A proline set among valines marked the site of interest on a phospholipase from Streptosporangiales, the target of this series of nanobody variants. All structures and binding effects described here were predicted by computation, and none was measured.

Target sequence, possibly one domain of the enzyme: MTEPATDASGPGTVVMELGPDVGALVLYTPADLDGAEIEISNDDHPGGQRTHSRVRPRHLPGATSYAAVYPGLPAGRYTIWRDRGTPAATVAVAGGRVTSCRWPE

Starting nanobody: QVQLVESGGGLVQAGGSLRLSCAASRYLRSNDALAWFRRAPGKEREFVAAIVWGVGRTYYADSVKGRFTISRDHAKNTVSLQMNSLRPEDTAVYYCAIDEEGSGIFHEPFFDHWGQGTRVTVSA

Co-folded model of the target and the binder:
């Protein structure tokens, strides 16, 4: 569990609001990627630790979609990885916004 | 997998009040964020209000601030939405949703589970 502090209480409870330099990403996938861990990396820090999220069903009324979500991302350009060494896509994450993209087929 | 059940919807005249309730099938945890979203006919689902279960901090969309109050009841394991000074533009299906990760982002894809919704109709 990442411990980014905002207006919320301490380490066990985290509530984050997007700031001008922090965004979030929603990566929509086909159903066959349900359960897959998908890594992304900040292109400005290519040797840094990758951020990952698991694709999960989002059980909306009347529909199910599949997505991995990445809160609290520093604004910048991100590489979405198909595997450890194979890029699948790139996406720009803007501060203060939730960016959505689709897994490339 | 948690189930959420909304209740309290109905028909009310403009200026009236309704209270919605959302019951959860498991004990809610300190990091759980509970929110109300709504969808009016022909519109996208929009955020209404949220509460963080543990600390009790609340958040409101500008369109409802001062008229709606979200609250929690630890003993009943429920979240409620008191809707006062209702307007016809508040007409929508209201959905309870939970973000089990506590992301702090009150945007639809960050909510893991959703109720089936309860209909609120505000007549002129």
């Amino acid at each position: 569990m990442t411990e980014p502090a905002t207006d919320a209480s301490g380490p066990g409870t985290v509530v984050m609001e997007l700031g001008p330099d922090v965004g979030a990403l929603v990566l929509y996938t086909p159903a066959d990627l349900d359960g897959a861990e998908i890594e992304i990396s900040n292109d400005d820090h290519p040797g840094g630790q990758r951020t990952h999220s698991r694709v999960r069903p989002r059980h909306l009324p009347g529909a199910t979609s599949y997505a991995a979500v990445y809160p609290g991302l520093p604004a910048g350009r991100y590489t979405i990885w198909r595997d450890r060494g194979t890029p699948a896509a790139t996406v720009a994450v803007a501060g203060g916004r939730v960016t959505s993209c689709r897994w490339p087929e | 997998q948690v189930q959420l059940v909304e209740s309290g919807g109905g028909l009310v005249q403009a200026g009236g009040s309704l209270r919605l309730s959302c019951a959860a099938s498991r004990y809610l945890r300190s990091n759980d964020a509970l929110a109300w979203f709504r969808r009016a006919p022909g519109k996208e689902r929009e955020f209404v209000a949220a509460i963080v279960w543990g600390v009790g901090r609340t958040y409101y969309a500008d369109s409802v601030k001062g008229r709606f109050t979200i609250s929690r009841d630890h003993a009943k394991n429920t979240v409620s939405l008191q809707m006062n000074s209702l307007r016809p533009e508040d007409t929508a299906v209201y959905y309870c949703a939970i973000d089990e990760e506590g992301s702090g982002i009150f945007h639809e894809p960050f909510f893991d589970h959703w109720g089936q919704g309860t209909r609120v109709t505000v007549s002129a």

Residues were numbered sequentially along each chain, not by an antibody scheme, and all mutations were in the nanobody. Initially, its CDR3 placed F110 against target V26, V69, V98 and that proline, P71. In the same loop, S103 met target P71, I105 target L18 and P71, H107 target V98, and P109 target V26. Nanobody E101 formed a salt bridge with target R56, and D112 with both R56 and R58. From the framework, R45, Y95 and W114 gathered around target P61, with W114 also reaching L60.

The first step, S103G, ranked far lower than the starting design. Serine had rested on target P71, whereas the glycine variant could not be placed with confidence. Losing that contact, or loosening CDR3 with a run of glycines, may have been responsible.

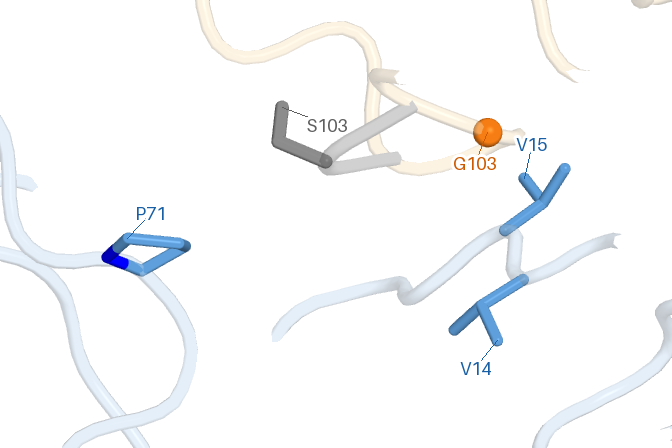
S103G overlaid on the earlier pose near target V14, V15 and P71, with the old side chain gray, the new residue orange and target residues blue. In every panel, a dashed line is a polar contact in that particular model; the description keeps to bonds found in a majority of the models.

V52Q/F110L came out behind the start in the prediction. V52, in CDR2, had made no stable contact, while F110 had covered the nonpolar patch around target V69. The variant had no reliable pose. Loss of the aromatic ring seemed the likelier cause, although the mutations were not separated.

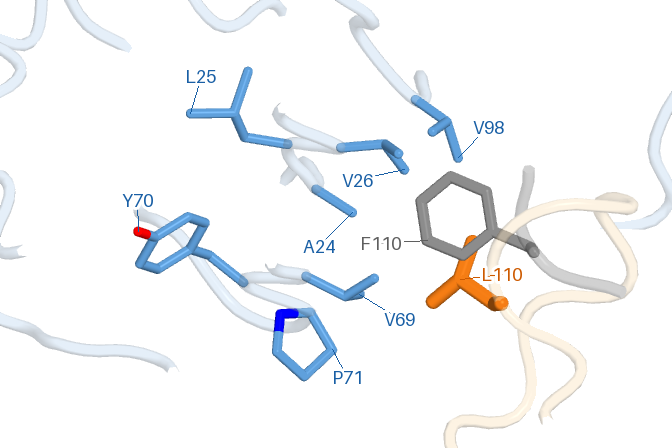
F110L among target V26, V69, P71 and V98.

With G102F/H107W, predicted binding was weaker than at the start. Nanobody G102 had lacked a steady partner and H107 had leaned on target V98, but with both enlarged no convincing complex emerged. Either bulky ring could have disturbed CDR3.

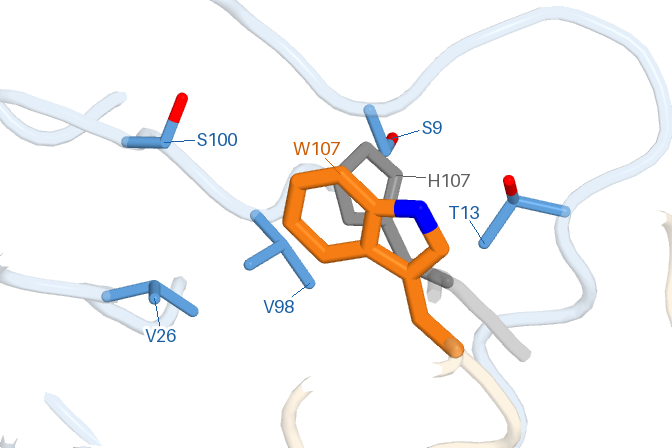
H107W near target T13, V26 and V98.

F111E made the starting design much less likely to bind, by the model. This CDR3 phenylalanine had only grazed target R58, so its contacts did not explain why the variant lacked a dependable pose. The ring may have supported the loop from within, a role poorly suited to a charged side chain.

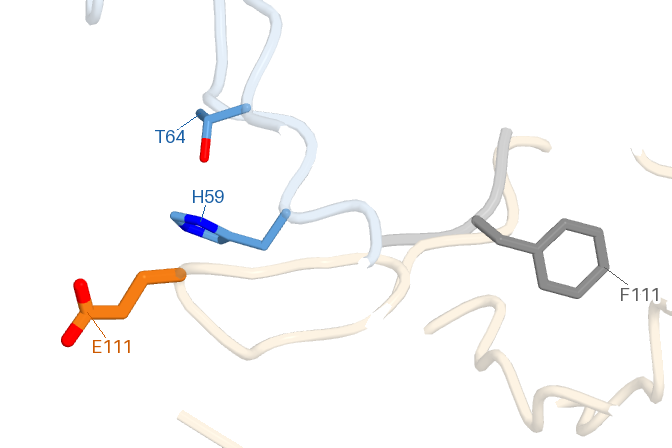
F111E overlaid on the earlier pose, with target H59 and T64.

I105V ranked higher than the start and became the current lead. Isoleucine had packed against target L18 and P71, whereas valine lightly touched M16, A24, P71 and V98. Elsewhere, framework F47 gained contact with target V15, and nanobody F110 with target Y70. Removing one carbon while keeping a branched, nonpolar side chain probably let the neighbouring residues settle closer.

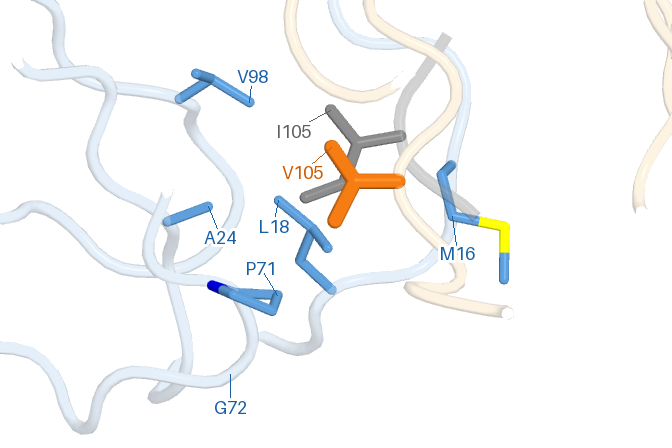
I105V beside target M16, L18, A24 and P71.

The next step, P109W, fell far behind the current lead in the prediction. Tryptophan still met target V26, as proline had, but the nanobody shifted and its F47 lost target V15. The indole was apparently too large to fit without displacing other parts of the interface.

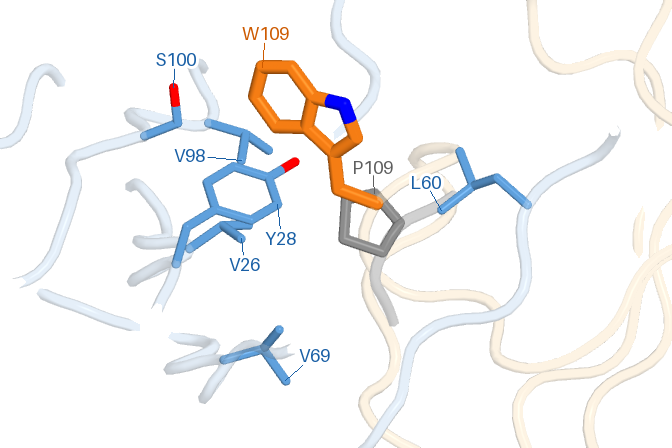
P109W with target V26, Y28, L60 and V69.

L34I/V52R strengthened predicted binding, and both mutations entered the current lead. Position 34, in CDR1, had no steady target contact before or after. At position 52, arginine formed a salt bridge with target E17, for which valine had neither the length nor the charge. Nanobody F106 also came to rest on E17, and P109 gained a backbone hydrogen bond to target R58. The salt bridge was a plausible explanation, but an internal effect of L34I could not be excluded.

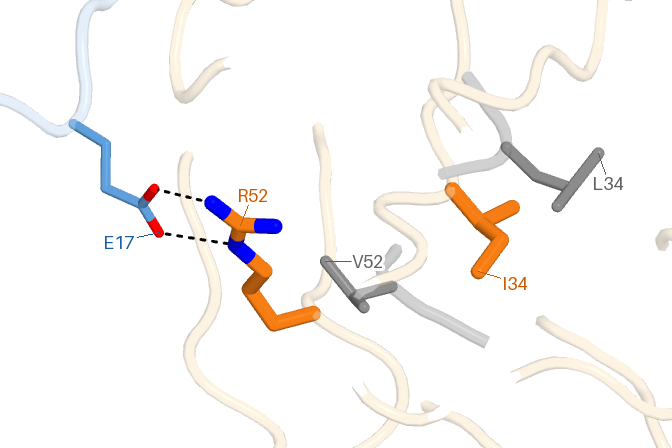
L34I/V52R shown with target E17.

G104Y/V105F ranked far below this lead. The backbone of nanobody G104 had been hydrogen-bonded to that of target E17, and V105 now nestled against target M16, A24 and P71. With two aromatic rings there, the placement became uncertain, suggesting too little room for one or both.

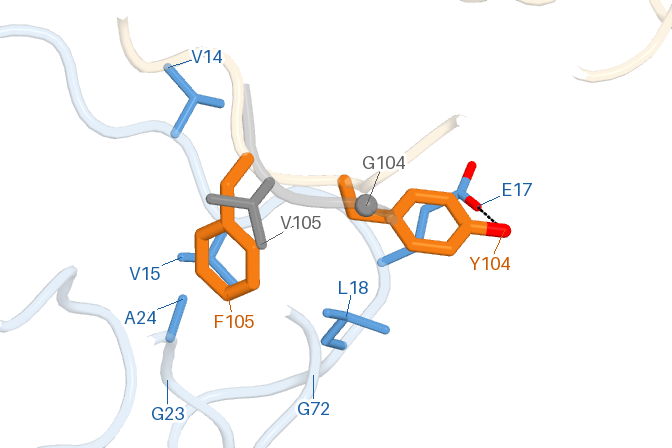
G104Y/V105F near target V15, E17, L18 and A24.

H107Y left predicted binding about the same and was not carried forward. Histidine had contacted target V14 and V98, and tyrosine kept both while adding V26. Either ring seemed acceptable against these valines, and the extra contact brought no evident benefit.

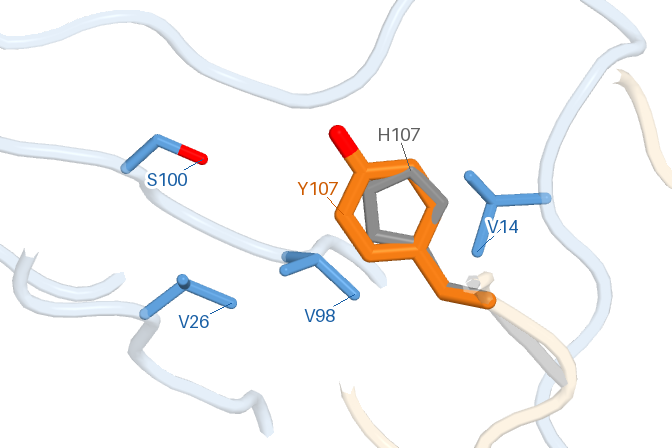
H107Y among target V14, V26, V98 and S100.

Predicted binding was far weaker with F111D than in the current lead. The phenylalanine had no lasting target contact here, yet the aspartate variant could not be positioned reliably. As with glutamate, the result hinted that a nonpolar ring helped hold CDR3 in shape.

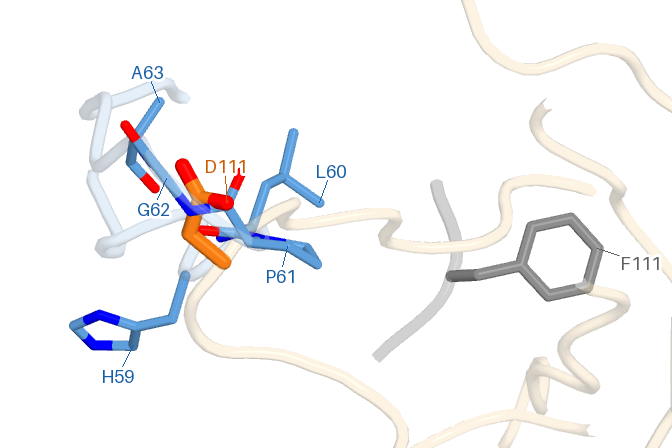
F111D overlaid on the earlier pose, near target H59, L60 and P61.

V105G/F111T ranked far lower than the current lead. Glycine removed the side chain that had met target M16, A24 and P71, threonine replaced the ring suspected of supporting the loop, and no trustworthy pose remained. Either loss might have sufficed.

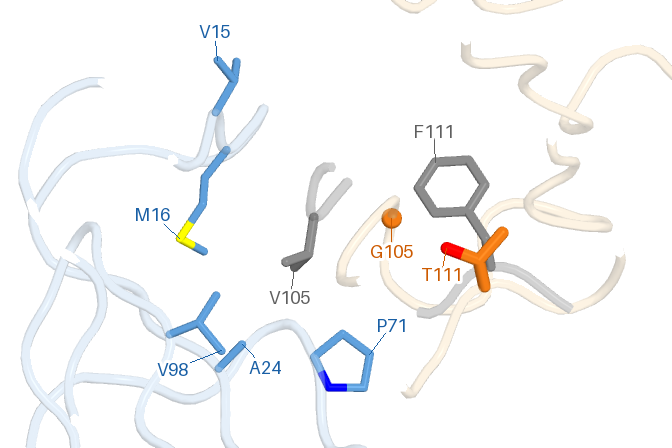
V105G/F111T overlaid on the earlier pose, with target M16, A24 and P71.

F110I was much less likely to bind than the current lead, by the model. Phenylalanine had spanned target A24, V26, V69, Y70 and P71, of which isoleucine retained only V69. Nanobody V105 also lost target A24, and P109 its hydrogen bond to target R58. Salt bridges from nanobody E101 to target R56 and from D112 to R58 returned, but apparently could not replace the broad, flat ring.

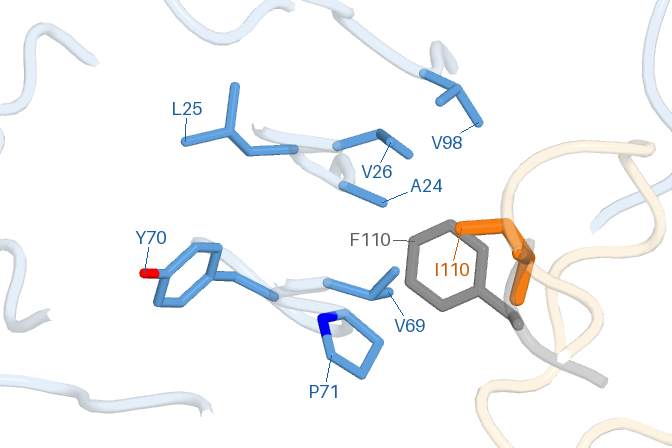
F110I among target A24, V26, V69, Y70 and P71.

At the same position, F110V came out behind the current lead in the prediction. Valine likewise packed only against target V69, and its backbone took over the hydrogen bond to R58 from nanobody P109. The same salt bridges returned, along with a backbone pairing between nanobody D112 and target H59. These backbone bonds may explain why the setback was smaller than with isoleucine.

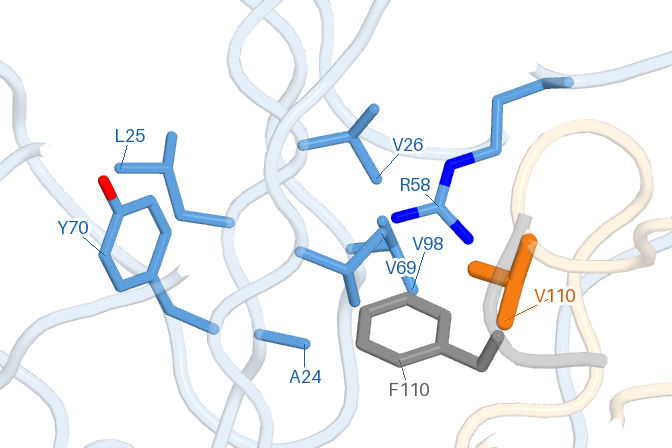
F110V with target V26, R58, V69 and Y70.

G104F weakened predicted binding relative to the current lead. The glycine's backbone hydrogen bond with target E17 gave way to glancing contacts with M16 and E17. Nanobody Y59 and F106 both lost their packing against target V15, and F106 its backbone bond to that residue. A side chain here seemed to push CDR3 off the target loop.

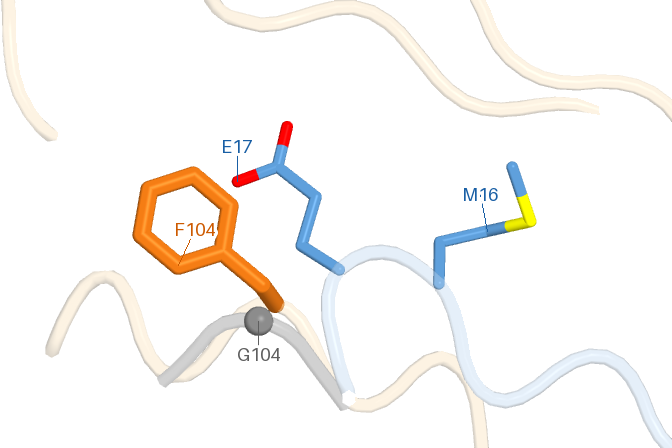
G104F beside target M16 and E17.

Y59P ranked about level with the current lead, which was retained. This CDR2 tyrosine had lain against target V15 and E17 and hydrogen-bonded to the latter, whereas proline merely brushed V15. Those tyrosine contacts thus appeared dispensable.

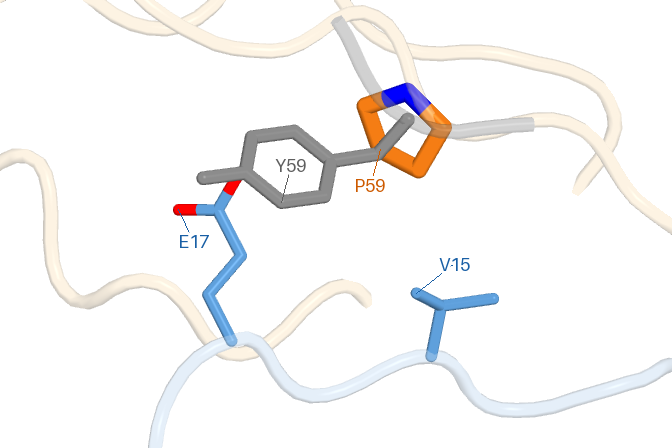
Y59P beside target V15 and E17.

By the model, G104V was less likely to bind than the current lead. Valine packed against target E17 in place of the glycine's backbone bond. Nanobody R57 replaced R52 as the salt-bridge partner of E17, while F106 lost target E17 and Y59 lost target V15. Like G104F, this suggested that close backbone pairing needed the small size or flexibility of glycine.

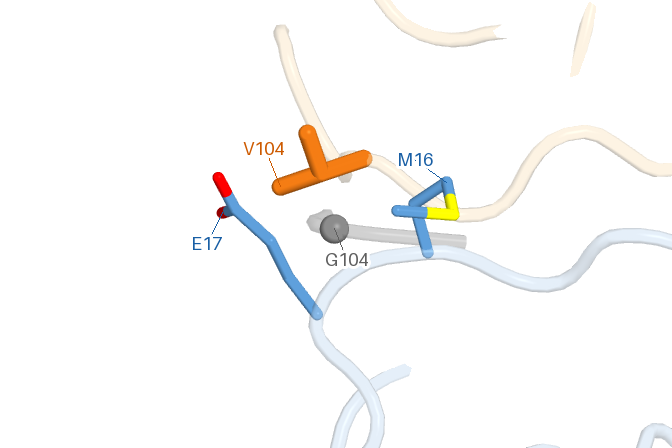
G104V with target M16 and E17.

P109A came out ahead in the prediction and became the current lead. Alanine kept the contact with target V26 but not the proline's backbone hydrogen bond to R58, so the contacts did not account for the gain. A small residue free of proline's ring constraint may have let the loop sit more comfortably.

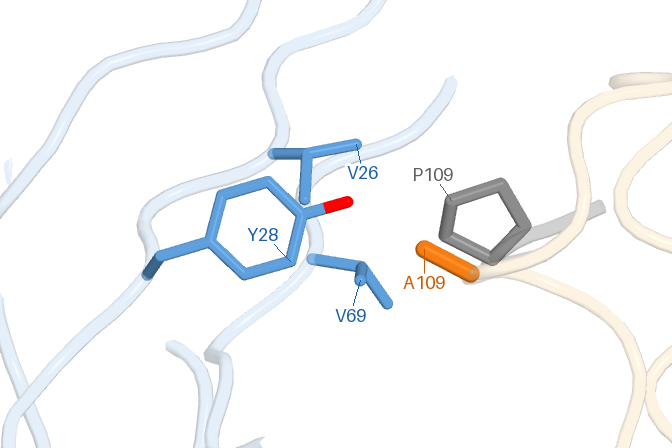
P109A near target V26, Y28 and V69.

A109W ranked far lower than the alanine lead. The side chain left target V26 for R58, Y66 and A67, and its backbone hydrogen-bonded to R58, while nanobody F110 lost target Y70. As with P109W, accommodating the indole seemed to cost packing elsewhere.

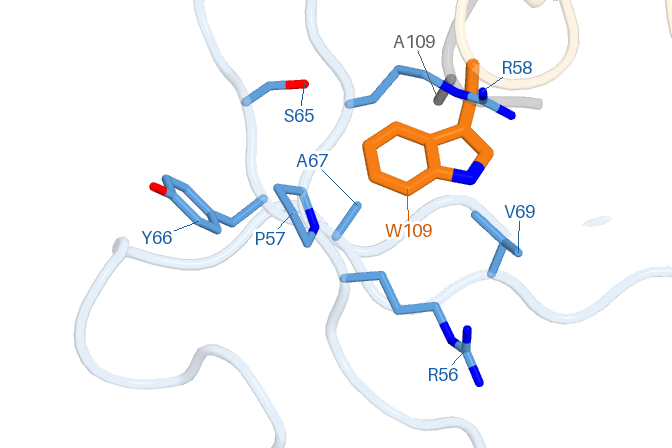
A109W among target R58, Y66, A67 and V69.

The best design overall carried L34I/V52R/I105V/P109A, ranked far higher than the start and had a confidently predicted interface.

Final nanobody: QVQLVESGGGLVQAGGSLRLSCAASRYLRSNDAIAWFRRAPGKEREFVAAIRWGVGRTYYADSVKGRFTISRDHAKNTVSLQMNSLRPEDTAVYYCAIDEEGSGVFHEAFFDHWGQGTRVTVSA

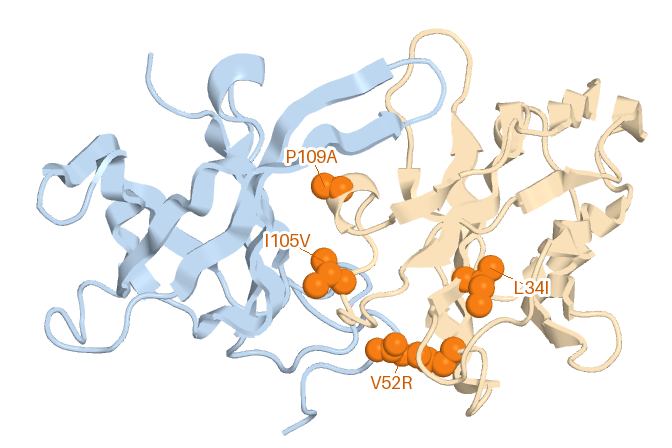
The final complex, with the target pale blue, the nanobody pale orange and the side chains that differ from the start as orange spheres.

Against this target, the predictions favored a closely fitted CDR3 built around phenylalanine at 110, covering target A24, V26, V69, Y70 and P71. Around it they preferred compact residues: alanine at 109 against target V26, valine at 105 against M16, A24 and P71, and glycine at 104 for backbone pairing with E17. Arginine at 52, tested only together with isoleucine at 34, complemented the charge of target E17. Nanobody F47 and F106 covered target V15, while framework R45, Y95 and W114 held target P61. Nanobody S103 and F111 were best retained, the latter despite little direct contact, whereas position 107 tolerated tyrosine and position 59 proline. The predictions disfavored aliphatic replacements at 110, tryptophan at 109, bulky or branched residues at 104, glycine at 103 and acidic residues at 111.